The starting design was a 125-residue nanobody (VHH) modelled against a bacterial sigma 54 modulation protein / S30EA ribosomal protein, possibly a single domain of it.

Target sequence: MNIIIKSVDFKAGKNLEAFIKEKVKKLFDQCDNIIRANVILRKGASKKHENRLCEIRLVVPGYDHYVKKSSIGYRRAVSQSVDVLQEILRRNKSRSLAERVASA

Starting design: DVQLVESGGGLVQPGGSLRLSCAASGRTFSTLTMGWFRQAPGKAREFVVAIIWDGSTLDAVSLEGRFTISRDNAKNTVYLQINSLRPEDTAVYYCASYDDPDGVRSERESWYDYWGQGTLVTVSS

Predicted structure:
């Protein structure tokens, strides 16, 4: 399980990093061909309350999944990003199942 | 919105000590990261120290640990203890803060959304 966390212009504490790793681990548990998750945290320039930016890139063989979310805090932005990525992975599985059923 | 009010500045002798206070009002203090900056005459404002809600700190390495921050959540106040004062510590000291639900620490002025008016510390022989 390869999770890379980058915090731009600030220091993330151990508790925040552990939270991110725990949330992102859910993606690896759901999909066994993920090569790497790149998590980038930064502060946006324009809006002071919802300017905690999270970008997550899931690297899989042949393609990437990418999500960008902003919120009042990084924990919330990460959770929202993981929720979207979990939905994407779920839809891929559901589409595969539906194709199998339709061909029966 | 957050209002920050510094106090405790004044004239001190070299080698002395001084304790600055910063009272916060307006927003829940428990989610603020609180920090101190200073600006010496003719110089850019520089980071001194910050403390997050769990008591964790980030100190400017160049200040040799002579600056100690603490917080009193019951009084919505942070304190800056300055020991072994030197003439080069003469500056206007600013309290600053930002909303910090995640407990992160930054030395960058651009992170700090709320600023006090500053309190002057003069160190003279």

The nanobody sat on the target almost entirely through CDR3. Binder D102 hydrogen-bonded to the backbone of target Y74 and R75 and formed a salt bridge with the latter. Binder V104, R105, S106 and R108 lined the target loop from D9 to K11, while binder W111 lay against target F10, K43, R52 and Y74. From CDR2, L58 touched target K11.

All structures and binding outcomes here are computed predictions, not measurements. Numbering is sequential along each chain rather than by an antibody scheme, and residues belong to the binder unless labelled as the target's. Each trial was compared with the parent, the best design at that point.

## Trial 1: P101K

P101K in CDR3 was predicted to impair binding severely. The proline had only grazed target I72, G73 and R75, and the lysine variant could not be placed reliably. A positive charge near target R75 or an altered loop shape may have been responsible.

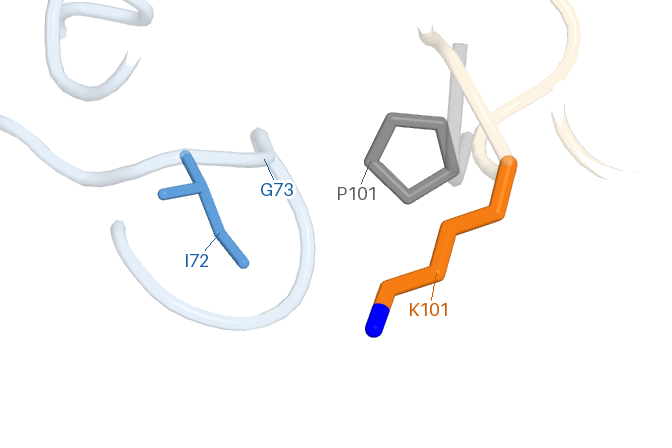
P101K laid onto the parent's pose, with the old side chain in gray, the new one in orange, and target I72 and G73 in blue. Here and below, any dashes link polar atoms that lie close in one sampled model; only those that persist from model to model count as bonds in the text.

## Trial 2: D102E

With D102E, the modelled interaction became far weaker. The aspartate had rested against target L16, G73 and Y74 while bonding to target Y74 and R75; glutamate gave no dependable pose. Since the charge was unchanged, the site probably depended on the shorter reach of aspartate.

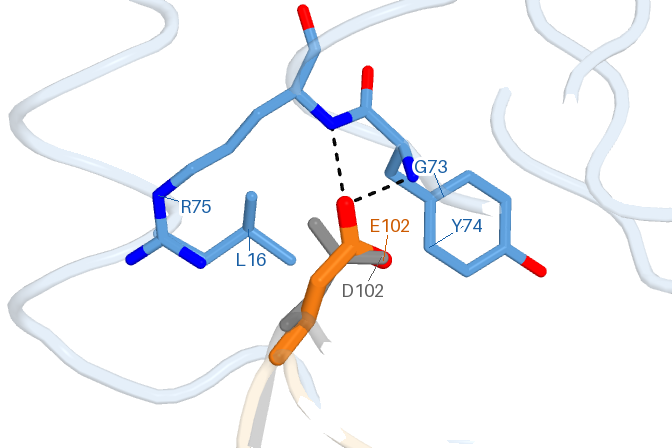
D102E with target L16, G73, Y74 and R75.

## Trial 3: R27Y

R27Y in CDR1 left predicted binding about the same and was not kept. Neither side chain made a persistent target contact. Elsewhere, V104 gained contact with target Y74 and D102 lost contact with target L16, with no evident net effect.

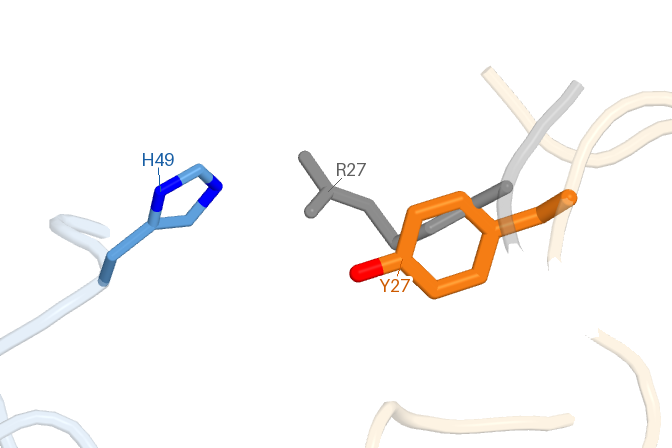
R27Y with target H49.

## Trial 4: P101D

P101D underperformed the parent in silico. Like proline, aspartate only brushed target I72 and R75, and it formed no salt bridge. V104 gained contact with target Y74, but the S110 backbone lost its hydrogen bond to target K43. Removing the rigid proline may have disturbed CDR3 in this pose.

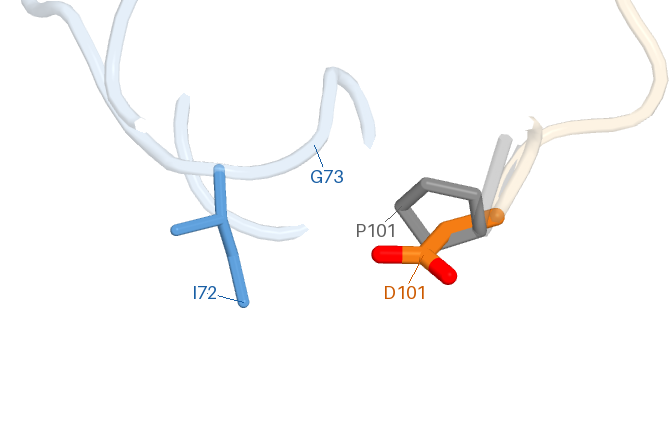
P101D with target I72 and G73.

## Trial 5: V104I

The predicted effect of V104I was neutral, and valine was retained. The larger isoleucine preserved the contact with target F10 and also reached target Y74. Valine had reached that ring in other variants, so the extra carbon probably offered little that was new.

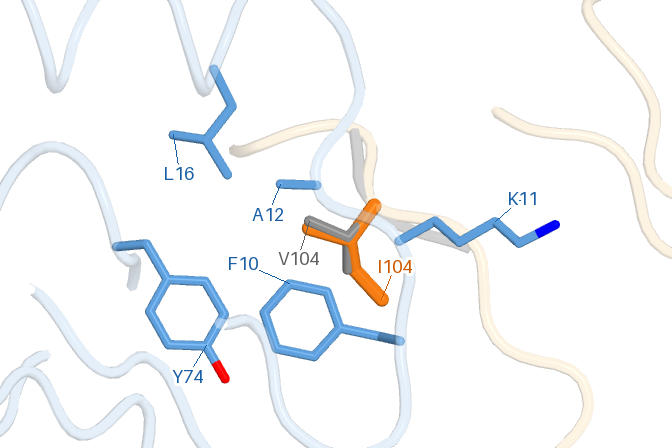
V104I with target F10, K11, A12, L16 and Y74.

## Trial 6: S110P

S110P was predicted to bind about as well as the starting design, which remained the parent. Serine and proline both hydrogen-bonded to target K43 through their backbone, suggesting that the serine side chain was dispensable. V104 again picked up contact with target Y74.

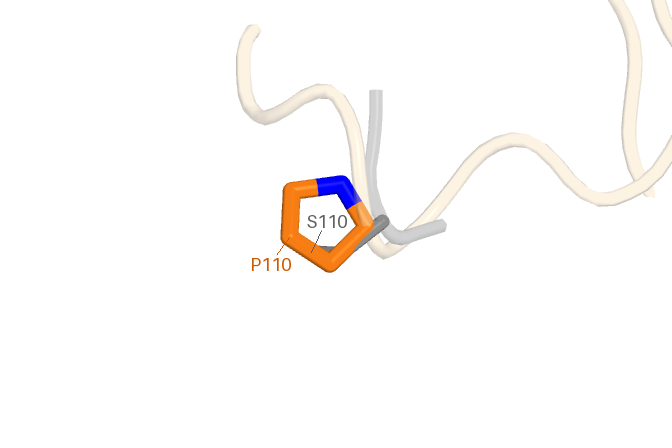
S110P, with no target residue near enough to be drawn.

## Trial 7: R105L

R105L in CDR3 was predicted to improve binding and was carried forward. Leucine kept the backbone-to-backbone hydrogen bond with target K11 and added packing against that residue. A lysine offers a hydrocarbon stem beneath its charged tip, which plausibly suited leucine better than a second positive side chain.

The pose also shifted. In CDR2, W53 met target N15 and D54 formed hydrogen bonds with target K14. In exchange, L58, D99 and D102 lost their contacts with target K11, R52 and L16, respectively.

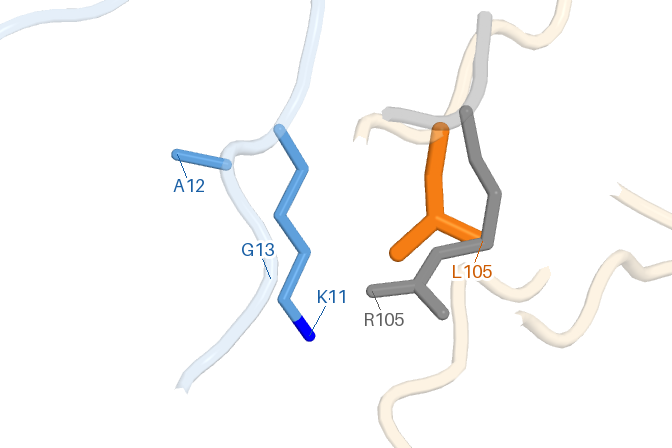
R105L with target K11, A12 and G13.

## Trial 8: L105I

L105I weakened the modelled interaction relative to the new parent. Isoleucine retained the backbone hydrogen bond to target K11 but no longer packed against it. S106 gained a hydrogen bond to the backbone of target D9, while the D54 backbone lost one to target K14. Shape appeared to matter as well as hydrophobicity, since isoleucine branches closer to the main chain than leucine does.

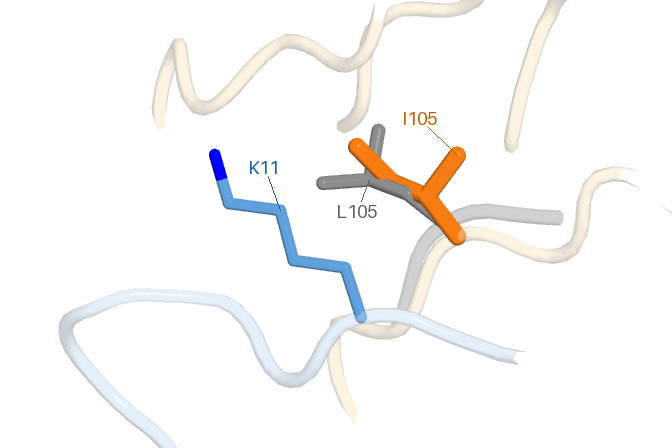
L105I with target K11.

## Trial 9: P101D

P101D, now made on the parent carrying R105L, had a positive predicted effect and was kept. Both proline and aspartate only skimmed target R75, and L58 regained contact with target K11. Longer-range attraction to the arginine may have helped in the shifted pose, although the local contacts did not explain the reversal from trial 4. The value of this edit depended on the design that received it.

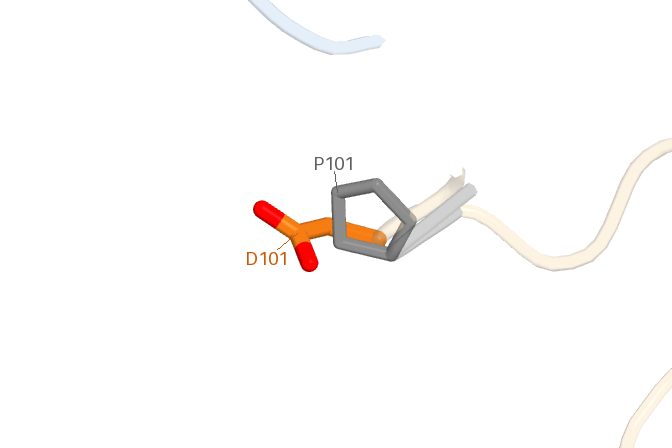
P101D, with no target residue within drawing range.

## Trial 10: W53D

W53D in CDR2 outperformed the parent in silico and joined the retained edits. Tryptophan had leaned on target N15, whereas aspartate made no lasting contact, so the contacts did not account for the gain. One possibility is that a small acidic residue better suited a surface bearing the positive charges of target K14 and R75.

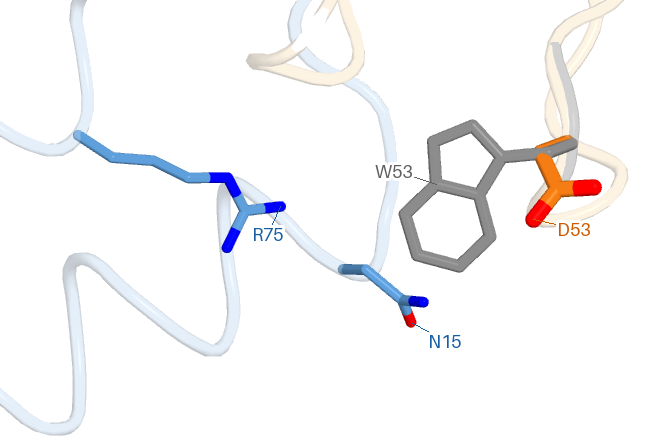
W53D with target N15 and R75.

## Trial 11: D54N

The D54N variant was predicted to bind far worse. Aspartate had nestled against target K14 and N15 and hydrogen-bonded to the backbone of both, but asparagine made only glancing contact with target N15. S56 lost its bond to target K14, and L58 parted from target K11. New contacts from D101 to target R75 and from W111 to target Y74 did not compensate.

Target K14 and N15 lay at the start of a helix, where exposed backbone NH groups generally favor a carboxylate. This may explain why a neutral amide of similar size was a poor substitute.

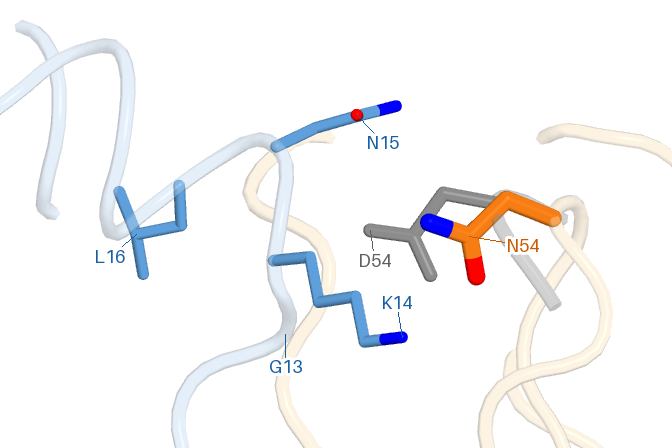
D54N with target G13, K14, N15 and L16.

## Trial 12: W111Y

For W111Y in CDR3, the predicted effect was negative. Tryptophan had spanned target F10 and K43, while tyrosine kept only the lysine contact. The broader indole ring was probably needed to cover both.

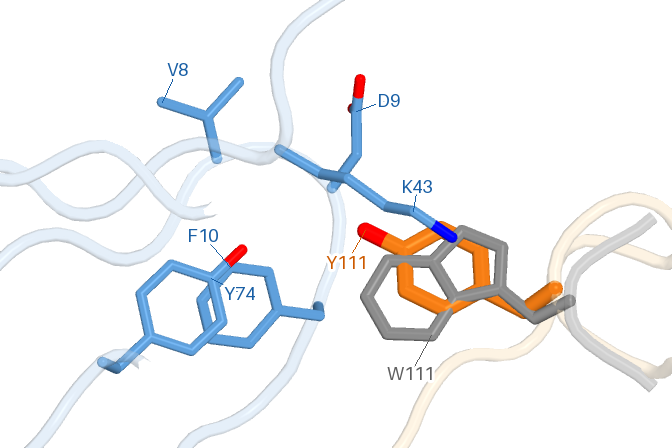
W111Y with target V8, D9, F10, K43 and Y74.

## Trial 13: S56L

S56L in CDR2 made the modelled interaction much weaker. Serine had fitted against target G13 and hydrogen-bonded to the backbone of target K14. Leucine, which has no hydroxyl, lay against target K11 instead, and D54 lost its hydrogen bonds to target K14 and N15. The added bulk likely kept CDR2 from seating closely at the helix start.

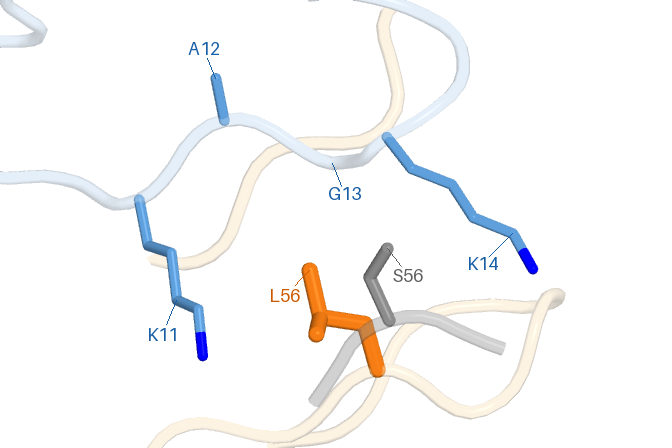
S56L with target K11, A12, G13 and K14.

## Trial 14: L105R

L105R, which restored the starting residue, was predicted to impair binding greatly. Arginine kept both the backbone bond and the packing with target K11, but brought two positive charges close together. D54 lost its hold on target K14, even as D99, D101 and D102 gained contacts with target R52, R75 and L16, respectively. Together with trial 7, this suggested that arginine here was repelled by the lysine and hindered the engagement of CDR2.

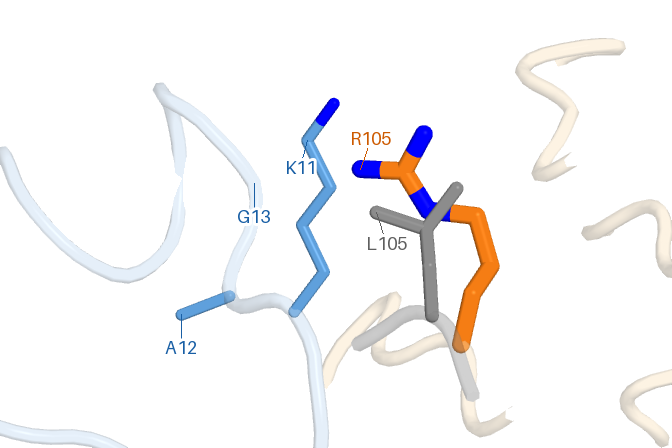
L105R with target K11, A12 and G13.

## Trial 15: G103L

In silico, G103L in CDR3 underperformed the parent. Glycine had formed a main-chain hydrogen bond with the backbone of target G13, a residue that leucine scarcely reached. L58 also lost contact with target K11. The small size and conformational freedom of glycine probably allowed the two backbones to meet.

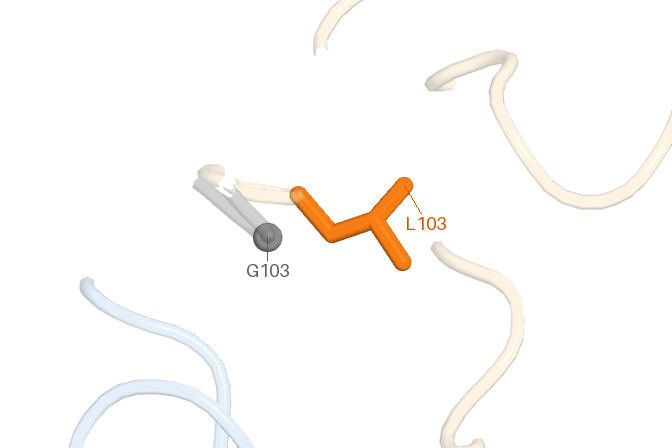
G103L, with no target residue close enough to appear.

## Trial 16: D54W

D54W had a strongly negative predicted effect and was discarded. Aspartate had bonded to the backbone of target K14 and N15, whereas the tryptophan variant yielded no trustworthy pose. As with D54N, loss of the carboxylate was a likely cause, here perhaps compounded by bulk.

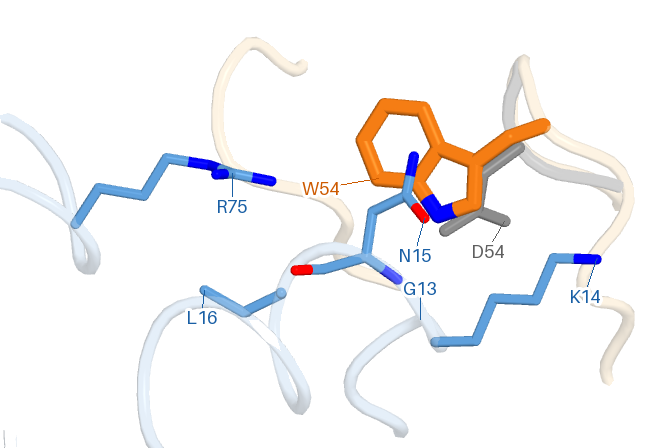
D54W laid onto the parent's pose, with target G13, K14, N15, L16 and R75.

## The final design

The best design was that of trial 10, which carried W53D, P101D and R105L. It was predicted to bind far better than the starting design, and its interface was modelled with confidence.

Final design: DVQLVESGGGLVQPGGSLRLSCAASGRTFSTLTMGWFRQAPGKAREFVVAIIDDGSTLDAVSLEGRFTISRDNAKNTVYLQINSLRPEDTAVYYCASYDDDDGVLSERESWYDYWGQGTLVTVSS

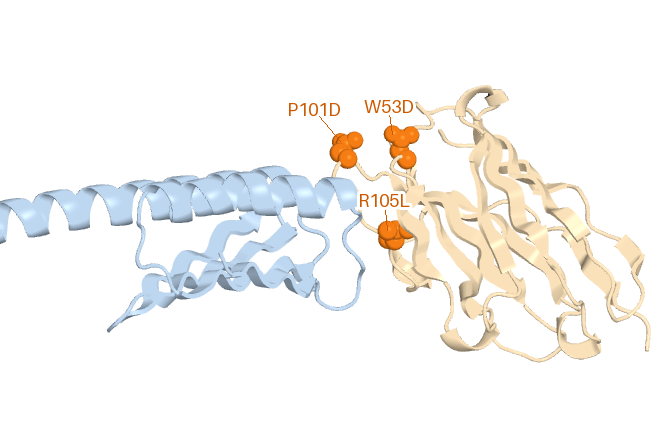
The whole final complex, with the target in pale blue, the binder in pale orange and the side chains that differ from the start as orange spheres.

## What the predictions favor

The predictions favored a binder that followed the target loop from D9 to G13 and hydrogen-bonded to the backbone at the starts of two helices. D54, supported by the small, polar S56, engaged target K14 and N15, while D102 engaged target Y74 and R75. Aspartate was preferred at both sites, apparently for its charge at position 54 and its length at position 102.

Along the loop, the models favored glycine at 103 against target G13, leucine at 105 against target K11, and tryptophan at 111 across target F10 and K43. Either valine or isoleucine served at 104, beside target F10 and Y74. T57 and L58 also contacted target K11, and R108 formed a salt bridge with target D9, but these positions were not varied. At the edge of the interface, aspartate was favored at 53 and, only once L105 was present, at 101. The edits at 27 and 110 made little difference.

The predictions argued against positive charge at 101 or 105, bulk at 54, 56 or 103, and the assumption that similar residues are interchangeable: D54N, D102E, L105I and W111Y all weakened the modelled interaction.